Side-chain swaps in an antibody Fv against a YgiT-type zinc finger protein

Target, the YgiT-type zinc finger protein from a Spirochaetales bacterium: MMEEILCPHCQVVKTMTLIRQTEIFEEGGKSITYEIEFFRCPDCHEEWEEEAQLDRNLKAAREAYDRL

Starting Fv, with heavy (HC) and light (LC) chains each numbered sequentially: VH: EVQLVESGGGVVQPGGSLRLSCAVSGFPVRNSRMHWVRQAPGKGLDWVSLINYDGNSKYYADSVKGRFTISRDSSKNSLYLQMNSLRTEDTALYYCAKLTVSKIGRQRLLEWIWGQGTMVTVSS VL: DIQMTQSPSSLSASVGDRVTITCRASQSIYSALNWYQQKPGKAPKLLIYVASKLASGVPSRFSGSGSGTDFTLTISSLQPEDFATYYCQQRLGIPHTFGPGTKVDIK

Folding the sequences together gives this model.
């Protein structure tokens, strides 16, 4: 649930800010919209994904592209 | 510094058991998807198992399902692979691995962290 | 499980050659494919993800293409440090299966 994760920049384990947002990408005159999730460090603002988040985010983008 | 160190390999007869360990430093294992991947001498990479960040979702290659069990111990920051009913085709160098992903907008920096591996030899 | 095959299993080439390696999936994996380079005694190094995106620090002579079931890794001008074994890996579903590898040797 709450993610106590090591920030690689800060080198300290802390509760990361979980970000869920809409990503919009223009390609070939088409607008691709999908939902993504990632972590942001509250102190240094570095953004990153755990592998499962990466897989889901890439899948969401792929599916959005396929619906065009 | 992020580091993965495997141990527990050895020589065992078919039908035997071994427990592999992966000591993790530089990040908490409890929040990470962790993998076991193996490579037989002179052969290719063979994905074996993963445990998801929630610790309860575990997945196995068909070739090891029912015989191998992945687990972790957050207090020791370690990953384990219990291998039962070993077969000669399980002979391989076993790695633990983690994918790291930094995000810069829509761009990503991906890096796999691998240990040095621990050798398992199954022979009669 | 999604089966991955690679062709050729090995090849010999000279420095400066253009090298093409192919990977085929047993079912459509869209663009969910990674390529790795492995040298003897070393852990694999990620080259390409999402079929065509270069990983950080990978020289531009490496490129990937394809979608669906057929994928290609190309080295535009082979360098001495490129003699290695190359693996594809599907990322569509768990288990994330690897191809059997393609060994690139000096001619």
């Amino acid at each position: 649930m709450m993610e106590e994760i090591l920030c690689p920049h800060c080198q300290v384990v802390k509760t990361m800010t979980l970000i869920r947002q809409t990503e919009i990408f223009e390609e070939g005159g088409k607008s691709i919209t999908y939902e993504i999730e990632f972590f942001r460090c509250p102190d240094c603002h570095e953004e990153w994904e755990e592998e499962a988040q990466l897989d889901r985010n890439l899948k969401a983008a792929r599916e959005a592209y396929d619906r065009l | 510094e992020v580091q993965l160190v495997e141990s527990g390999g050895g020589v065992v007869q078919p039908g035997g058991s071994l427990r592999l360990s992966c000591a993790v430093s530089g990040f908490p294992v409890r929040n990470s998807r962790m993998h076991w991947v193996r490579q037989a001498p002179g052969k290719g990479l063979d994905w074996v198992s993963l445990i998801n960040y929630d610790g309860n979702s575990k997945y196995y290659a068909d070739s090891v399902k029912g015989r191998f069990t992945i687990s972790r111990d957050s207090s020791k920051n370690s990953l384990y692979l219990q291998m039962n009913s070993l077969r000669t085709e399980d002979t391989a160098l076993y790695y633990c691995a983690k994918l790291t992903v930094s995000k810069i907008g829509r761009q990503r920096l991906l890096e796999w962290i691998w240990g040095q591996g621990t050798m398992v030899t199954v022979s009669s | 499980d999604i089966q991955m095959t690679q062709s050729p299993s090995s090849l010999s080439a000279s420095v400066g050659d253009r090298v093409t390696i192919t990977c085929r999936a047993s079912q459509s994996i869209y663009s969910a494919l990674n390529w790795y380079q492995q040298k003897p005694g070393k852990a694999p190094k990620l080259l390409i993800y999402v079929a065509s995106k270069l990983a950080s620090g990978v020289p531009s002579r490496f490129s990937g293409s394809g979608s669906g079931t057929d994928f290609t890794l190309t080295i535009s001008s082979l360098q001495p440090e490129d003699f290695a074994t190359y693996y594809c890996q599907q990322r569509l579903g768990i288990p994330h299966t690897f191809g059997p590898g393609t060994k690139v040797d000096i001619k």

Every structure here, and every gain, loss or lack of change in binding, is computed rather than measured.

Round 1. Is complex formation with the target favoured or disfavoured by HC Arg108Tyr?

Prediction: Disfavoured. In CDR-H3, Arg108 forms a salt bridge with target Glu49 and rests against target Leu54. Tyrosine offers bulk without charge, so losing the ion pair is a likely cause, though the variant cannot be placed reliably on the target. The starting design remains the baseline.

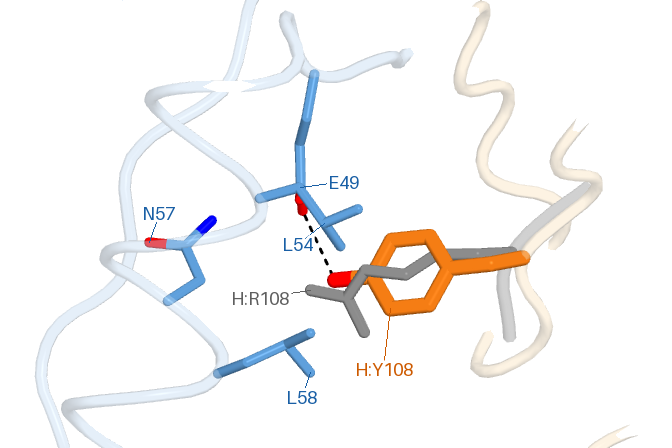
HC Arg108Tyr near target Glu49, Leu54, Asn57 and Leu58, with the old side chain gray, the new one orange and target residues blue. Dashes in these pictures mark polar contacts in a single prediction; the text counts only contacts that most of the models share.

Round 2. True or false: HC Ser102Met strengthens binding to the target.

Prediction: True, modelled binding improves. Serine at this CDR-H3 position only grazes target Glu47 and Trp48. The longer methionine lies against Trp48, plausibly burying more nonpolar surface, and neighbouring HC Lys103 gains a salt bridge to target Glu23. The swap joins the baseline.

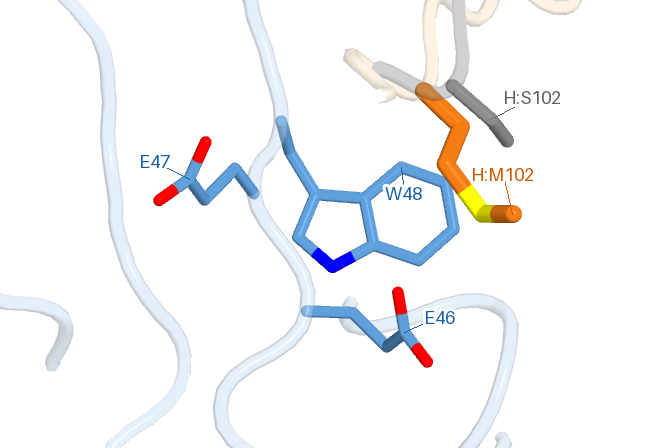
HC Ser102Met beside target Glu46, Glu47 and Trp48.

Round 3. Does HC Ser32Gly/Arg33Trp/Lys98Arg leave binding intact?

Prediction: No, it is expected to impair binding severely, and no dependable complex emerges. In the baseline, CDR-H1 Ser32 brushes target Glu50, Arg33 pairs with target Glu51 and Asp55, and CDR-H3 Lys98 pairs with Glu50. A bulky, neutral tryptophan among these acids is a natural suspect, but the three effects cannot be separated. The swaps are dropped.

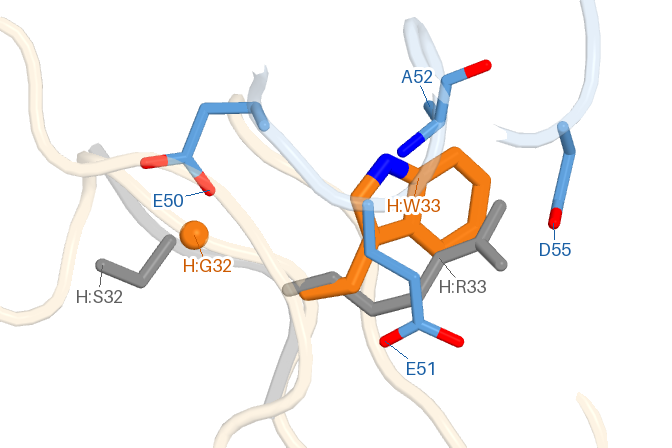
HC Ser32Gly/Arg33Trp laid onto the baseline pose, with target Glu50, Glu51, Ala52 and Asp55.

Round 4. Does LC Ser31Lys do anything to binding at all?

Prediction: Yes, it greatly weakens computed binding. Ser31 in CDR-L1 sits just within reach of target Arg62, so lysine may bring two positive charges together. The variant's placement is too uncertain to confirm that repulsion. Serine stays.

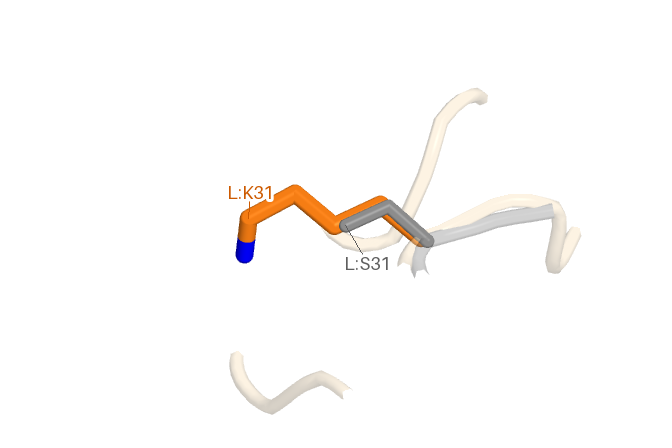
LC Ser31Lys laid onto the baseline pose, with no target residue close enough to draw.

Round 5. Hypothetically, would HC Lys103Val make this binder worse at binding the target or better?

Prediction: Much worse. Lys103 in CDR-H3 bridges to target Glu23 and Glu47, lies along target Phe38, Glu47 and Glu49, and shares a backbone hydrogen bond with Glu47. Short, uncharged valine probably cannot replace either the reach or the ion pairs, and the variant has no trustworthy binding geometry. The baseline stands.

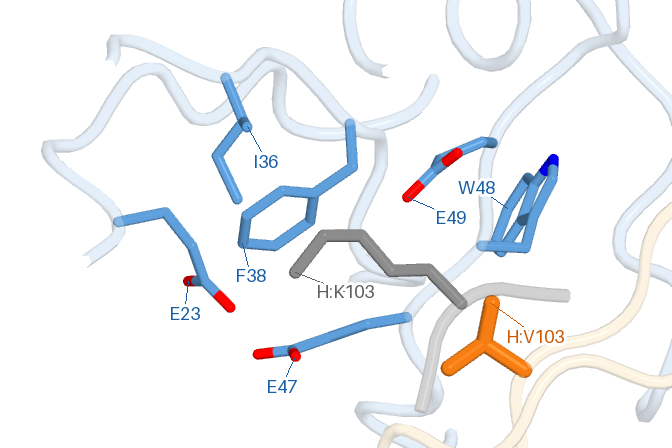
HC Lys103Val among target Glu23, Ile36, Phe38, Glu47, Trp48 and Glu49.

Round 6. Classify the effect of HC Arg106Gly on interface affinity: enhancing, neutral, or detrimental?

Prediction: Strongly detrimental. Arg106 in CDR-H3 leans on target Glu23 and Phe25, without a salt bridge. Glycine removes that packing surface and may loosen the loop, although the resulting complex is too uncertain to inspect. Arginine is retained.

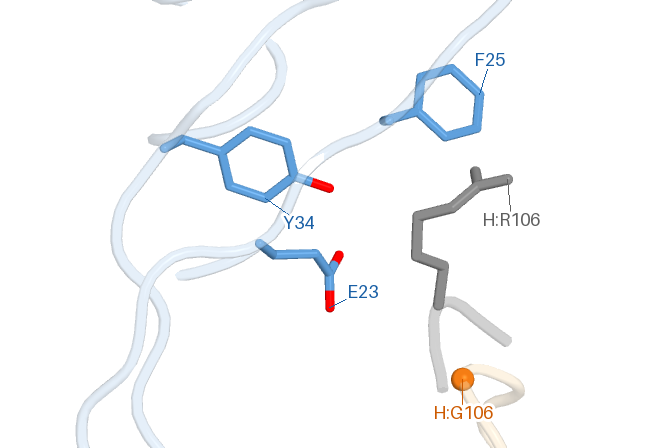
HC Arg106Gly near target Glu23, Phe25 and Tyr34.

Round 7. Is complex formation favoured or disfavoured by HC Met102Arg/Gly105Arg/Arg108Asn?

Prediction: Heavily disfavoured. These CDR-H3 swaps replace the methionine on target Trp48, enlarge a glycine that skims target Glu23, and remove the arginine paired with target Glu49. With no reliable structure, no single swap can be blamed. Extra positive charge alone seems insufficient even on this acidic surface, and none of the swaps is kept.

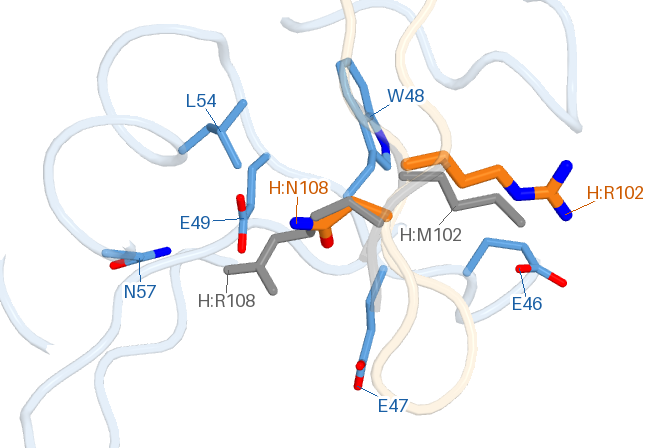
HC Met102Arg/Arg108Asn with target Glu46, Glu47, Trp48, Glu49, Leu54 and Asn57.

Round 8. True or false: LC Leu92Glu strengthens binding to the target.

Prediction: True, computed binding improves. Leucine in CDR-L3 hardly reaches target Arg62, whereas glutamate forms a salt bridge with it, the likely source of the gain. Elsewhere, HC Tyr53 gains hydrogen bonds to the backbone of target Glu51 and Ala52, LC Tyr49 settles against target Leu58, and HC Arg33 loses its bridge to target Asp55. The baseline now carries HC Met102 and LC Glu92.

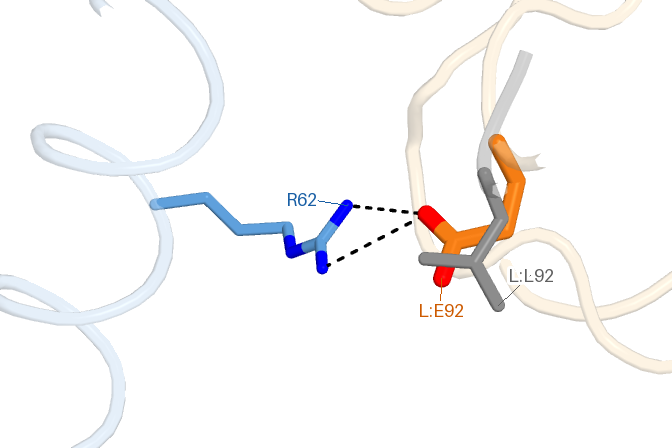
LC Leu92Glu beside target Arg62.

Round 9. Does HC Lys103Arg leave binding intact?

Prediction: No, it impairs modelled binding. Arginine keeps lysine's contacts and adds a salt bridge to target Glu49. HC Arg33 regains target Ala52 and Asp55, and HC Pro28 meets target Val13, while HC Tyr53 loses its packing against target Glu50 and its hydrogen bonds to the target backbone. This mixed exchange does not clearly explain the decline. Lysine stays.

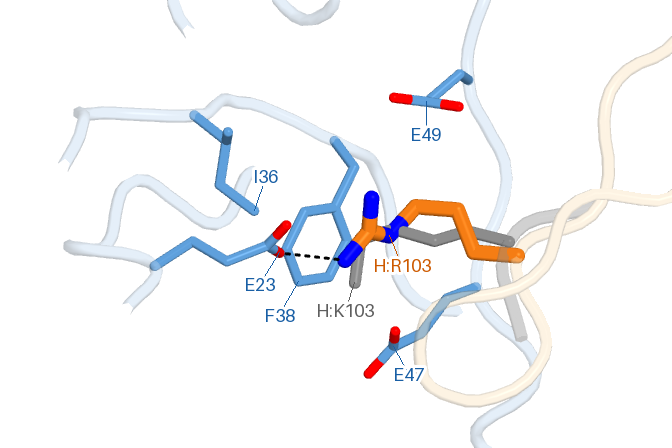
HC Lys103Arg among target Glu23, Ile36, Phe38, Glu47 and Glu49.

Round 10. Does HC Asn31Asp do anything to binding at all?

Prediction: Yes, binding is expected to weaken. Asn31 in CDR-H1 hydrogen-bonds to the backbone of target Glu4, which aspartate only grazes. Aspartate lacks the amide donor and puts negative charge near a glutamate, and either could matter. HC Val2 and Phe27 also lose their packing against target Leu6, as does HC Thr100 against target Pro8. The swap is dropped.

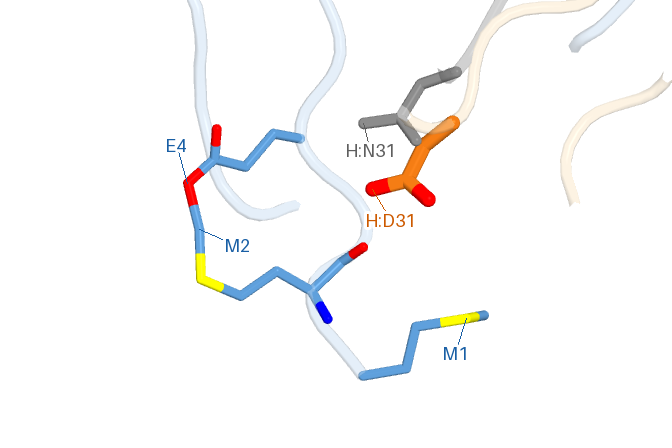
HC Asn31Asp near target Met1, Met2 and Glu4.

Round 11. Hypothetically, would HC Pro28Leu make this binder worse or better?

Prediction: Neither better nor worse. Proline in CDR-H1 lightly touches target Glu4 and Val13, while leucine makes fuller contact with Glu4. A nonpolar side chain against a charged one may simply earn little. The baseline keeps proline.

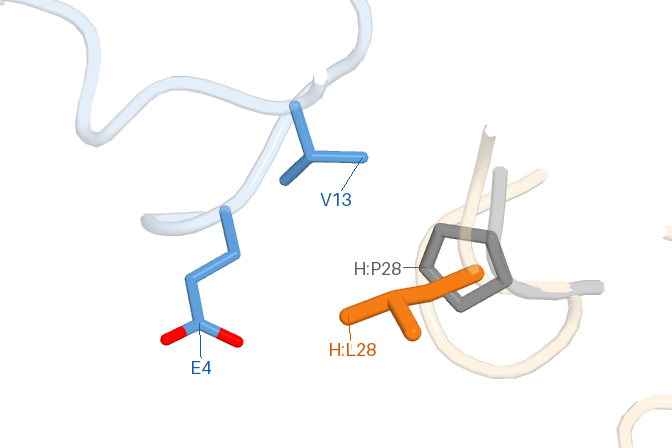
HC Pro28Leu beside target Glu4 and Val13.

Round 12. Classify the effect of HC Ile113Val with LC Tyr30Phe/Arg91Lys on interface affinity: enhancing, neutral, or detrimental?

Prediction: Strongly detrimental. In CDR-L3, Arg91 bridges to target Glu51 and Asp55, but lysine holds only Glu51. In CDR-L1, Tyr30 rests against target Arg62, which phenylalanine scarcely reaches. In CDR-H3, valine loses isoleucine's faint touch on target Leu6. HC Arg33 and Tyr53 also trade contacts as in round 9. Losing arginine's broad charged group or tyrosine's hydroxyl could be costly, but neither is tested alone. The baseline is unchanged.

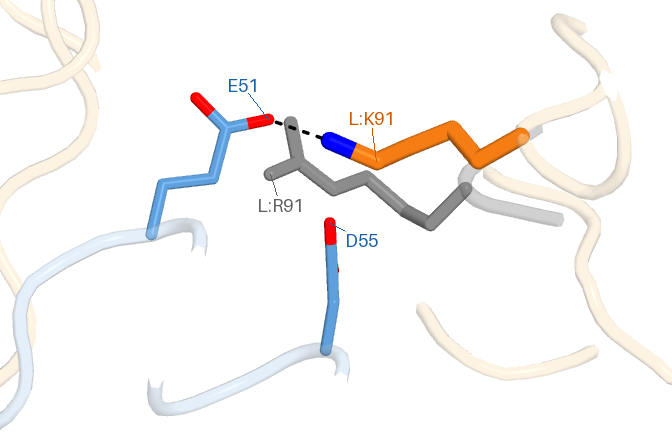
LC Arg91Lys beside target Glu51 and Asp55.

Round 13. Is complex formation favoured or disfavoured by HC Tyr53Asp?

Prediction: Neither; formation is essentially unaffected. Tyr53 in CDR-H2 lies against target Glu50 and Ala52, and hydrogen-bonds to Glu50 and the backbone of target Glu51 and Ala52. Aspartate retains only a glancing contact with Ala52, and LC Tyr49 leaves target Leu58. HC Arg33, however, recovers its packing with Ala52 and its bridge to target Asp55, which may compensate. The swap is not carried forward.

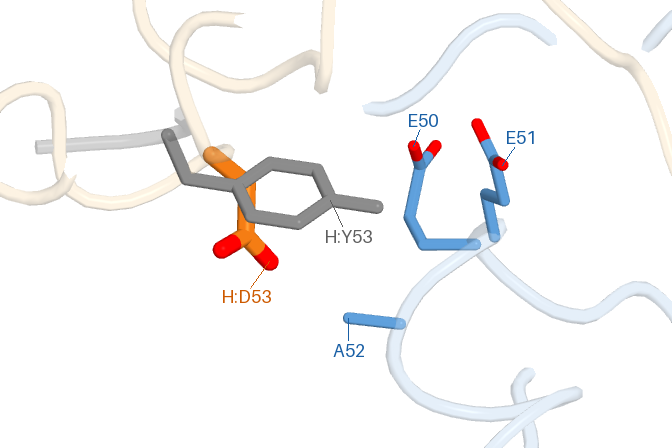
HC Tyr53Asp near target Glu50, Glu51 and Ala52.

Round 14. True or false: HC Tyr53Ala/Thr100Asn with LC Ser31Asp strengthens binding to the target.

Prediction: True, modelled binding improves. LC Asp31 presses against target Arg62 and forms a salt bridge that serine could not. HC Ala53 only brushes target Glu50, and HC Asn100 in CDR-H3 gives up threonine's contact with target Pro8. HC Arg33 gains a backbone hydrogen bond to Glu50 and a bridge to target Asp55, and HC His35 nestles against target Glu51. Contacts of HC Val2, Lys98 and Leu110 with target Leu6, Glu50 and Leu54, respectively, are lost.

The ion pair with Arg62 is an appealing explanation, since lysine at the same LC position fares badly in round 4, but its share of the gain is not isolated. All three swaps enter the baseline.

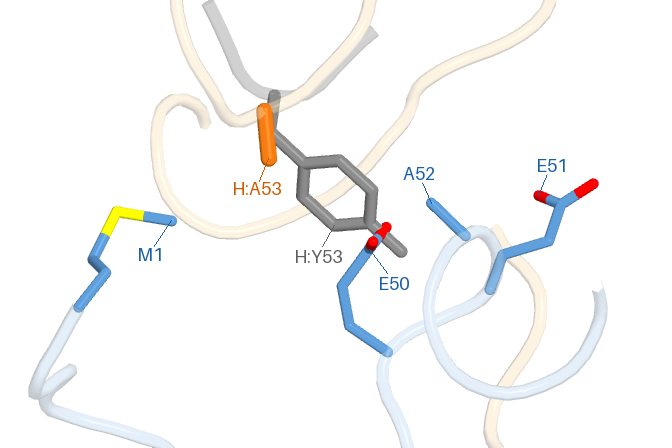
HC Tyr53Ala near target Met1, Glu50, Glu51 and Ala52.

Round 15. On this baseline, does HC Arg106Gly leave binding intact?

Prediction: No, it impairs computed binding, though less sharply than in round 6. Arginine's packing against target Glu23 and Phe25 disappears, and glycine finds no lasting contact. A new salt bridge between HC Arg30 and target Glu4 apparently cannot make up for it. HC Arg106 stays.

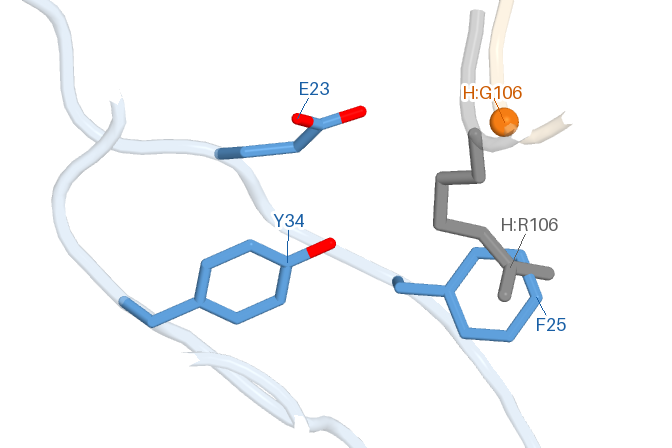
HC Arg106Gly with target Glu23, Phe25 and Tyr34.

Round 16. Does LC Ile29Val do anything to binding at all?

Prediction: Not really, it's neutral. Either residue at this CDR-L1 position makes only marginal contact with target Arg62, so trimming one carbon probably changes little at the interface. Isoleucine is retained.

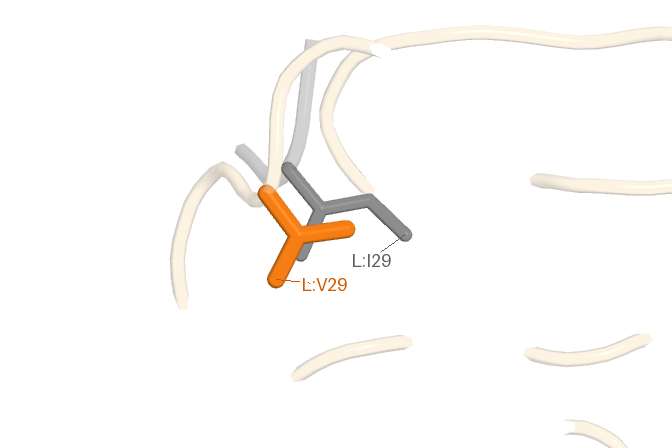
LC Ile29Val, with no target residue close enough to draw.

Round 17. Hypothetically, would HC Ser32Ala make this binder worse or better?

Prediction: Neither. Serine and alanine both just skim target Glu50 from CDR-H1, suggesting that the hydroxyl contributes little. The baseline keeps serine.

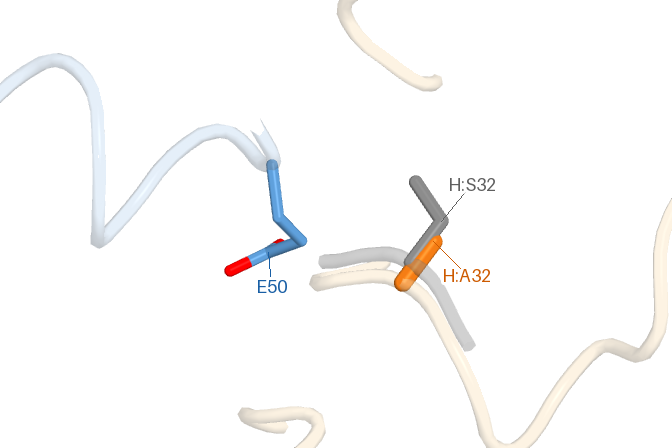
HC Ser32Ala beside target Glu50.

The best design overall comes from round 14 and carries HC Tyr53Ala/Thr100Asn/Ser102Met and LC Ser31Asp/Leu92Glu. It is predicted to bind far better than the start, with moderate confidence in its modelled interface.

Its sequence: VH: EVQLVESGGGVVQPGGSLRLSCAVSGFPVRNSRMHWVRQAPGKGLDWVSLINADGNSKYYADSVKGRFTISRDSSKNSLYLQMNSLRTEDTALYYCAKLNVMKIGRQRLLEWIWGQGTMVTVSS VL: DIQMTQSPSSLSASVGDRVTITCRASQSIYDALNWYQQKPGKAPKLLIYVASKLASGVPSRFSGSGSGTDFTLTISSLQPEDFATYYCQQREGIPHTFGPGTKVDIK

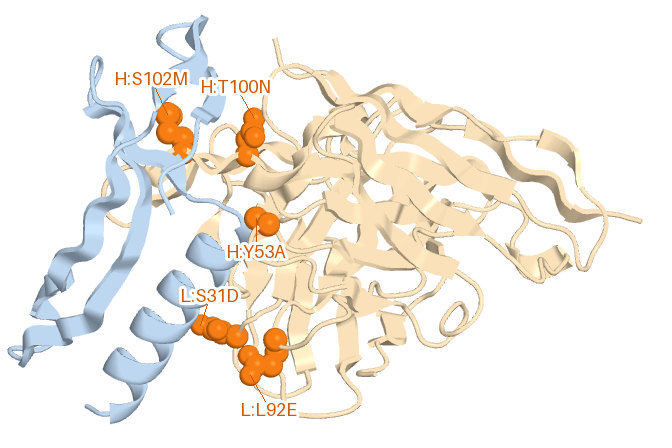
The whole final complex, with the target pale blue, the binder pale orange and side chains that differ from the start as orange spheres.

Against this target, the predictions favour matching charge patch by patch. The acidic surface calls for long, basic side chains: HC Lys103 at target Glu23 and Glu47, HC Arg108 at target Glu49, and HC Arg33 and LC Arg91 at target Glu51 and Asp55, although those last two arginines are changed only alongside other residues. Target Arg62 calls for the opposite charge, supplied by LC Glu92 and, with less direct support, LC Asp31, while LC Tyr30 rests against it.

The predictions also favour close packing along CDR-H3, with methionine at HC 102 against target Trp48 and arginine at HC 106 against target Glu23 and Phe25. HC Val101 and Lys103 hold the loop by backbone hydrogen bonds to target Glu49 and Glu47. HC 28, 32 and 53 and LC 29 appear more forgiving, at least of the single swaps tried.

They argue against positive charge near target Arg62, an acid at HC 31, and stripping CDR-H3 of its long basic side chains. Even a charge-preserving swap needs care: at HC 103, arginine adds a salt bridge and is still predicted to bind less well than lysine.